The binder covers a stretch of strand on the target, the loops adjoining it and part of a nearby helix. The target is a bacterial protein containing a PadR transcription regulator N-terminal domain, and the binder is a 120-residue nanobody. All structures and effects on binding here are computed, so they are presumably reasonable guesses rather than measurements.

Target sequence: MANYLGEFEIIVLAALVRLGDDAYGVSINDEIESRTGRTSSVGALYTTLSRLSAKGYVRSRLGEATPQRGGRAKKYFEITSEGLASLEQSARVLHGMLGGIAGWPQKAPG

Starting binder: QVQLVESGGGVVQPGRSLRLSCAASGFTGPIKDMGWYRQAPGKQRELVASISDTGSYTNYADSVKGRFTISRDNSKNTMYLQMNSLKPEDTAVYYCATDDPDKPGLVGYWGQGTQVTVSS

In silico complex, binder last:
Amino acid sequence: MANYLGEFEIIVLAALVRLGDDAYGVSINDEIESRTGRTSSVGALYTTLSRLSAKGYVRSRLGEATPQRGGRAKKYFEITSEGLASLEQSARVLHGMLGGIAGWPQKAPG
Amino acid sequence: QVQLVESGGGVVQPGRSLRLSCAASGFTGPIKDMGWYRQAPGKQRELVASISDTGSYTNYADSVKGRFTISRDNSKNTMYLQMNSLKPEDTAVYYCATDDPDKPGLVGYWGQGTQVTVSS
């Protein structure tokens, strides 16, 4: 089985790292949109999370029931140590290929 | 048509053990994550333990770590909670729960509950 990550898998894993113990469907999509401007459907996000879980890169847990959610509980997602290692490797590869390209990326004026 | 049925509750003395079972039926696909919640009178329902679809990942409330063990047998669609060293604080109605494979990200189904009472 291939061990490399697709582009959206990298983005989702990074969102899990940034969110820590507060990663669930809405918060993951919000973090990705806030950081990248990219939106995705709920279905696409959960398909990617399921694929990452099958690779051993993500695990899930059921959360507390709270009155603010009508007594419903959320399902939370966490990156595993294997997932973090895979993310770091992919980031290193991308940095190696993208670094030093003249005139790219441009810095936005303040 | 989805049903979760808990069993194994009862009245026991402090320090004793109980084993709860949750039998699941009526799902149209594989049951995903499952968990045990409990609710004492006058308190909010709280997560006790959860277990992933394959059983590879478990999570426990701090108050039960080292005393309770969650497990599952997917060939029987049954989840278990082994409760050792029971304390009066463990007295509650215990509910099993599972996520809804058609509505990912939410706990979708709950059992009716089984009473556990720990008293001297």

Numbering runs sequentially along each chain, without an antibody scheme. Each round makes replacements in the reference, the best binder so far.

Q: Would the S52D, N59I, P104W variant be predicted to bind more weakly than the starting binder, or more strongly?

A: More strongly, by prediction, and it becomes the reference. In CDR3, P104 rests against target Y46, whereas the larger W104 meets target S50. In CDR2, position 52 goes from no steady contact to grazing target S60, and I59 lies against target R61 as asparagine does. Binder Y57 also gains a hydrogen bond to target E78. No single replacement can take the credit.

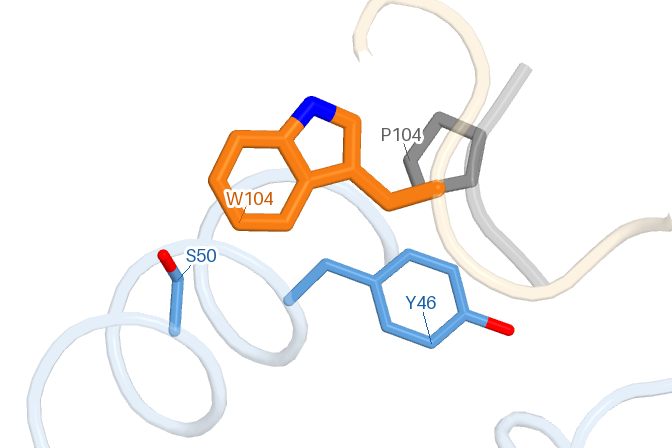
P104W beside target Y46 and S50, with the old side chain gray, the new one orange and target residues blue. Here and below, any dashes link polar atoms that lie close in one sampled model; the description keeps to bonds found in a majority of the models.

Q: How do D33F and I59W affect recognition of the target?

A: Predicted recognition suffers greatly, and the reference stays. In CDR1, D33 hydrogen-bonds to target S60, touches target L62 and forms a salt bridge with target K75. Phenylalanine cannot supply those polar interactions, and tryptophan adds bulk beside target R61. Either could matter, but the variant has no reliable modelled position.

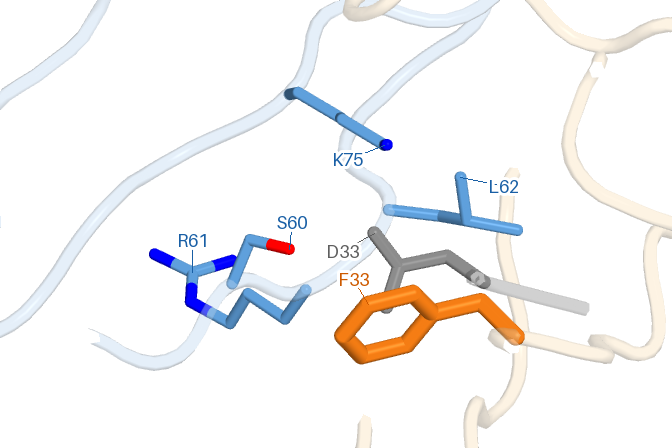
D33F with target S60, R61, L62 and K75.

Q: Do G35S and Y57N leave the binder binding better or worse than the reference?

A: Far worse, as predicted, and neither is kept. G35 in CDR1 just brushes target L62, while Y57 in CDR2 lies along target R59, S60 and R61 and bonds to target E78. The new contacts are uncertain, but asparagine may cover less of the strand than the ring does, and serine may lack room.

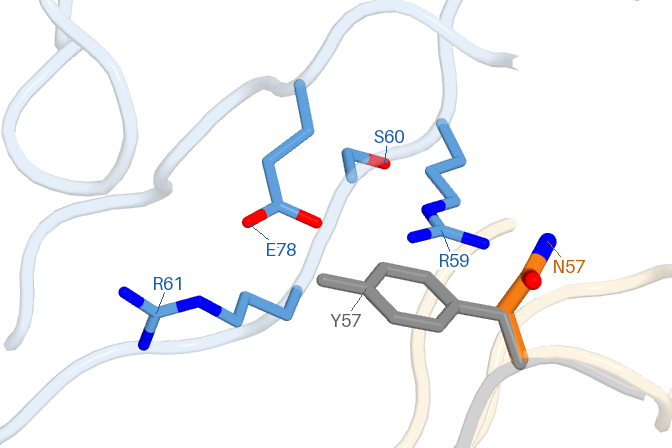
Y57N, laid onto the reference pose, with target R59, S60, R61 and E78.

Q: Do D33G and W104L leave binding intact?

A: No, predicted binding is badly impaired, with no dependable arrangement of the complex. Glycine removes the side chain that reaches target S60, L62 and K75, and leucine offers target S50 less surface than tryptophan. Both losses may contribute, and the reference stands.

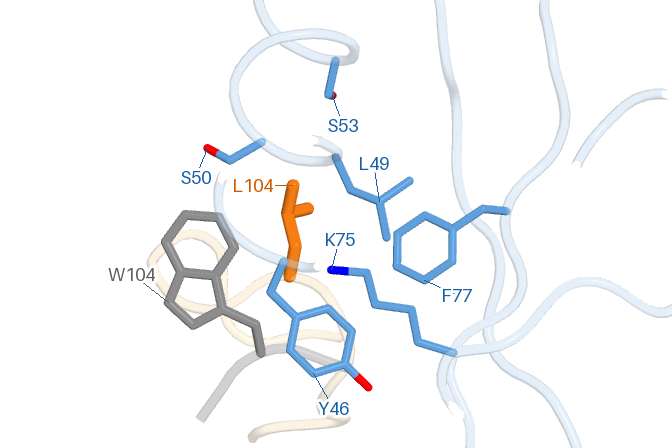
W104L with target Y46, L49, S50, S53, K75 and F77.

Q: Would I59N with D99E be expected to weaken binding or strengthen it?

A: The prediction is stronger binding, and both carry forward. The restored N59 still touches target R61. In CDR3, E99 keeps aspartate's packing and salt bridge with target K75, and its extra methylene may let the charges meet more comfortably.

Elsewhere, binder S50 gains a hydrogen bond to the backbone of target L62, and W104 reaches target V42 and G43. Binder D33 and Q44 lose their packing with target S60 and P67 respectively, and Y57 loses its bond to target E78. The two replacements' effects cannot be separated.

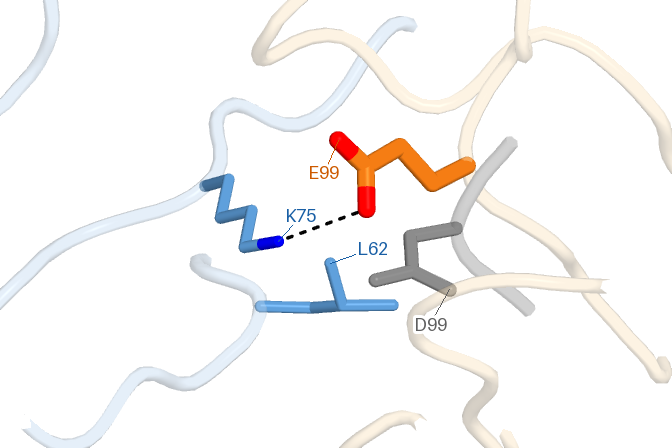
D99E with target L62 and K75.

Q: What happens to recognition with D33W and S50W?

A: It falls sharply in the prediction, so both are dropped. Binder D33 and S50, the latter in CDR2, are short polar residues that touch target L62 and hydrogen-bond to its strand. Two indole rings probably crowd that space, although no trustworthy structure emerges to confirm it.

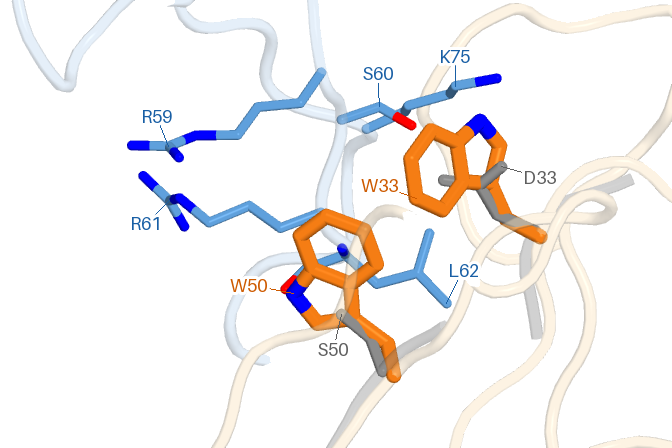
D33W and S50W, laid onto the reference pose, with target R59, S60, R61, L62 and K75.

Q: Is binding better or worse after D33Q and M34F?

A: Much worse, as computed, with the binder's placement unresolved and the reference unchanged. Glutamine can still hydrogen-bond, but it is longer and neutral, which may suit target S60 and K75 poorly. M34 scarcely meets target L62, so phenylalanine might act by disturbing CDR1 itself.

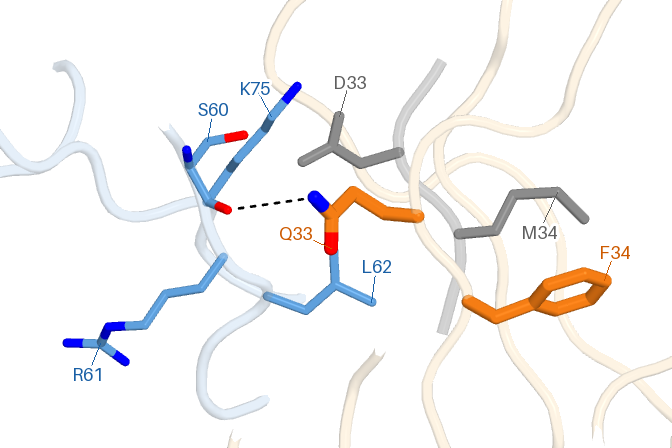
D33Q and M34F with target S60, R61, L62 and K75.

Q: Does the combination Y57I, W104Y and G105L leave binding intact?

A: No, it is predicted to impair binding severely and is set aside. In the reference, Y57 touches target R59, W104 covers target V42, G43 and Y46, and G105 bonds backbone to backbone with target K75. Leucine may hinder a conformation that glycine adopts easily, but with three replacements and no credible pose, the cause stays open.

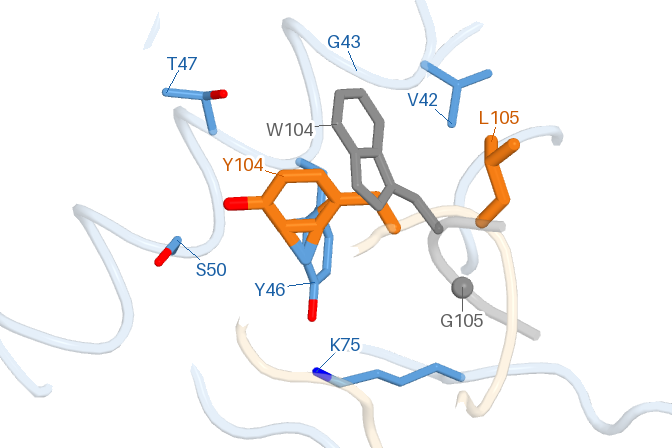
W104Y and G105L with target V42, G43, Y46, T47, S50 and K75.

Q: Would the S50Y, N59W variant be modelled as a weaker or a stronger binder?

A: Far weaker, in the model, and the reference holds. Binder S50 and N59 sit against target L62 and R61 respectively. Large aromatic groups may push CDR2 off this strand and cost the serine's hydrogen bond, though the variant cannot be placed with confidence.

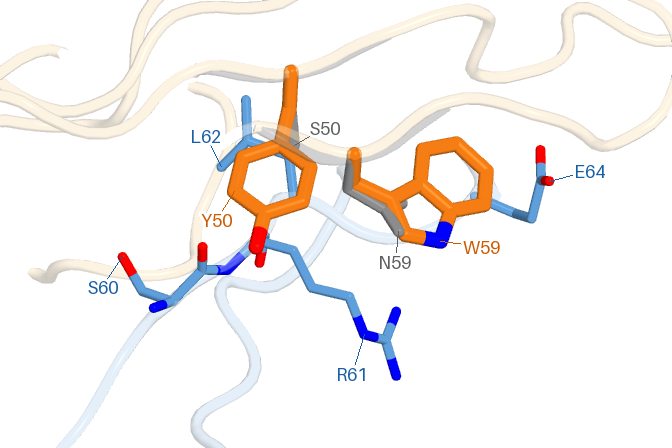
S50Y and N59W, laid onto the reference pose, with target S60, R61, L62 and E64.

Q: What effect do S50I, N59Y and V107A have on recognition?

A: Expected recognition suffers heavily, and none is retained. Isoleucine lacks the hydroxyl that bonds to target L62, and tyrosine enlarges the side chain beside target R61. In CDR3, alanine could preserve V107's backbone bond to target A73 but offers less hydrophobic surface to target L62 and A73. With no settled complex, these explanations remain inferences.

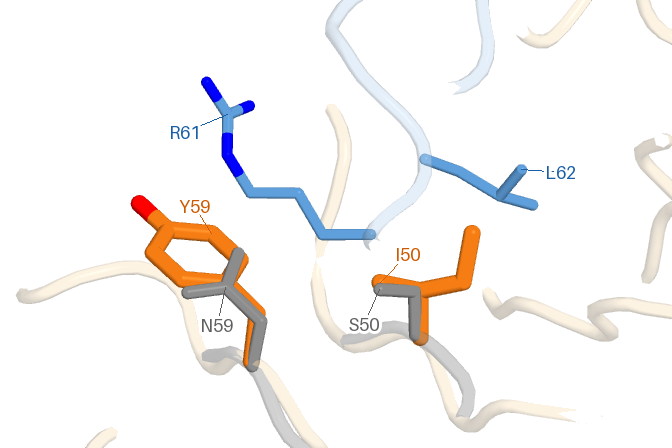
S50I and N59Y, laid onto the reference pose, with target R61 and L62.

Q: Do G105M and L106W make for better or worse binding?

A: Far worse, by prediction, so the reference remains. G105 pairs with the backbone of target K75, and its CDR3 neighbor L106 leans on target K74. Enlarging both may disrupt this close approach, though the resulting geometry is unclear.

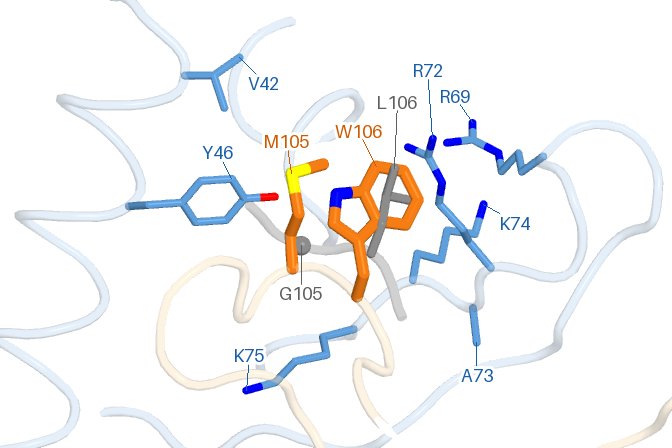
G105M and L106W with target V42, Y46, R69, R72, A73, K74 and K75.

Q: Is binding left intact by Y57F, G105P and L106T?

A: No, computed binding drops steeply, and the variant is discarded. F57 keeps the contact with target R59, and position 106 shifts from target K74 to R72. P105 touches target Y46 but loses the backbone bond to target K75, plausibly because proline has a constrained backbone and no amide hydrogen. Among other shifts, W104 trades target V42 and G43 for L49 and F77, and D33 stops packing against target K75.

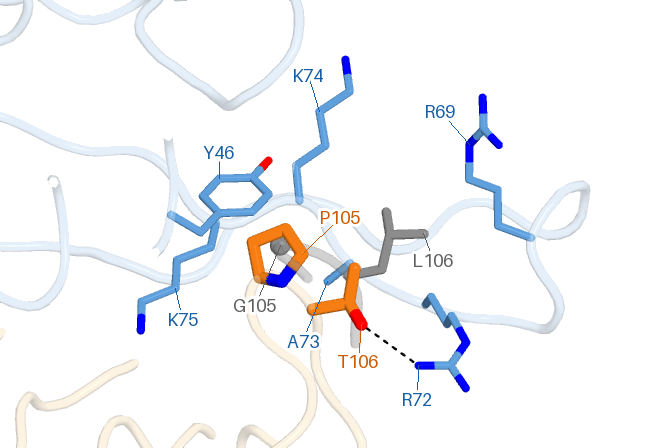
G105P and L106T with target Y46, R69, R72, A73, K74 and K75.

Q: Would D52Q with W104P give weaker or stronger predicted binding?

A: Stronger, as modelled, and this becomes the reference. Where D52 only grazes target S60, the longer Q52 hydrogen-bonds to target S53 and rests against target R59. The restored P104 touches target Y46 without reaching V42 or G43, and binder D33 loses its salt bridge with target K75. Glutamine's new contacts may outweigh those losses, though it is not tested alone.

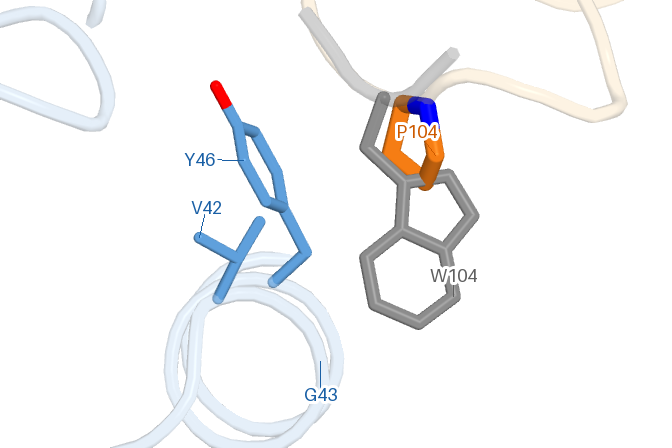
W104P with target V42, G43 and Y46.

Q: How does recognition respond to D33Y, G105Q and V107M?

A: It is predicted to deteriorate greatly, and all three are rejected. Each enlarges a residue close to the target: D33 at target S60, G105 at target K75, and V107 at target L62 and A73. Crowding is plausible, but no convincing pose shows where.

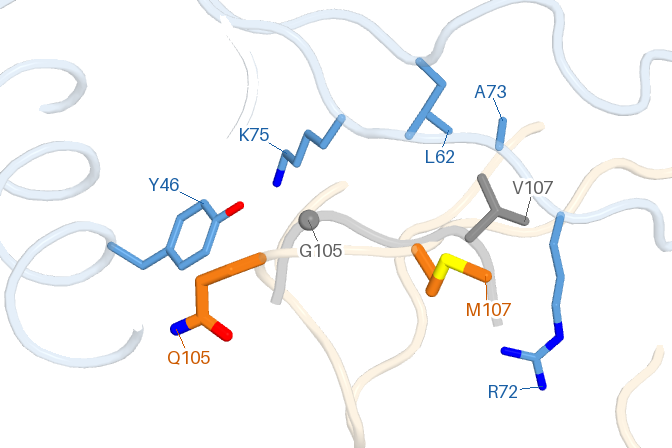
V107M and G105Q with target Y46, L62, R72, A73 and K75.

Q: With D33N and G105W, does the binder fare better or worse?

A: Much worse in predicted binding, and the reference stays. N33 keeps the hydrogen bond to target S60 and the contact with target L62, but no longer touches target K75. W105 meets target Y46 and loses the backbone bond to target K75. Binder K32 and Y57 gain contacts, while framework residues Y37, R45 and L47 lose packing against target E64 and A65, suggesting that the binder shifts on the site.

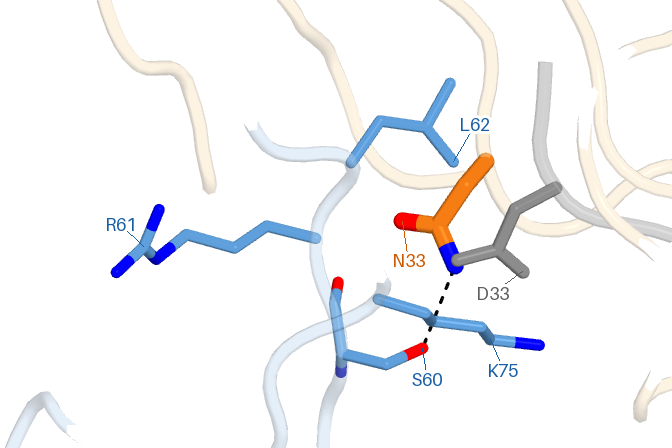
D33N with target S60, R61, L62 and K75.

Q: Do S50W and Y57D preserve binding?

A: No, modelled binding is greatly impaired, and neither carries forward. Tryptophan replaces the small hydrogen-bonding group at target L62. Aspartate might seem suited to positively charged target R59, but it removes the ring lying against that residue and target S60. Without a reliable structure, neither explanation can be singled out.

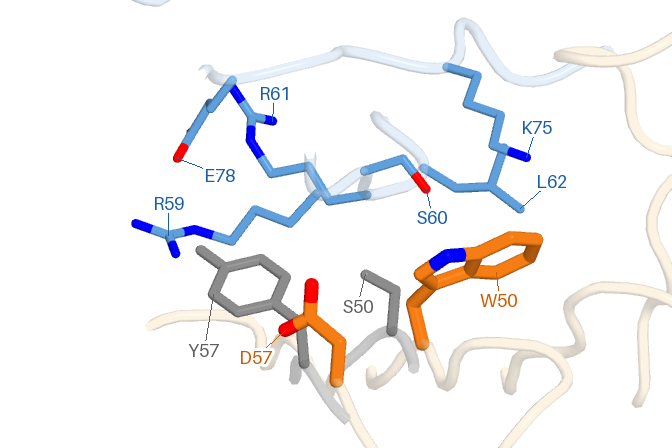
S50W and Y57D, laid onto the reference pose, with target R59, S60, R61, L62, K75 and E78.

The best design comes from the D52Q, W104P round. It differs from the start only by S52Q and D99E, yet is predicted to bind far better, with a confidently modelled interface.

Final binder: QVQLVESGGGVVQPGRSLRLSCAASGFTGPIKDMGWYRQAPGKQRELVASIQDTGSYTNYADSVKGRFTISRDNSKNTMYLQMNSLKPEDTAVYYCATEDPDKPGLVGYWGQGTQVTVSS

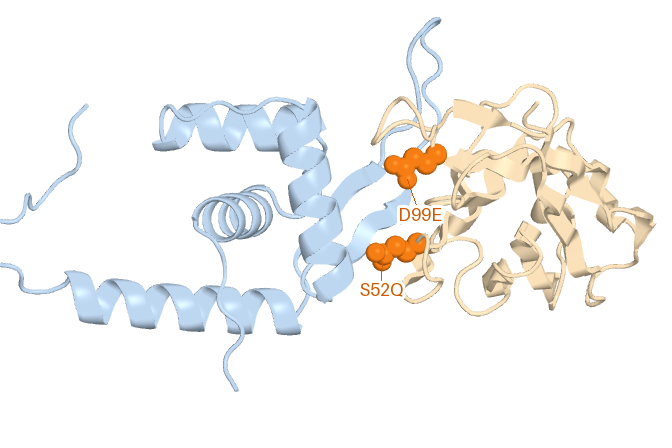
The final complex, with the target pale blue, the binder pale orange and side chains that differ from the start as orange spheres.

The predictions favor a close fit around target L62, made by the binder's short polar D33 and S50 and hydrophobic V107. In CDR2, they favor glutamine at 52 reaching target S53, an aromatic ring at 57 against target R59, and a modest side chain at 59 beside target R61. In CDR3, they favor glutamate at 99 paired with target K75, and backbone bonds from G105 and V107 to target K75 and A73. Both proline and tryptophan at 104 appear in improved designs. Framework Y37, Q44, R45 and L47 hold the target loop from G63 to P67.

The replacements to avoid appear to be bulky groups at binder 50, large aromatics at 59, loss of the ring at 57, and departures from D33 or G105. Each is tested only alongside other changes, so these cautions rest on recurring patterns in the predictions.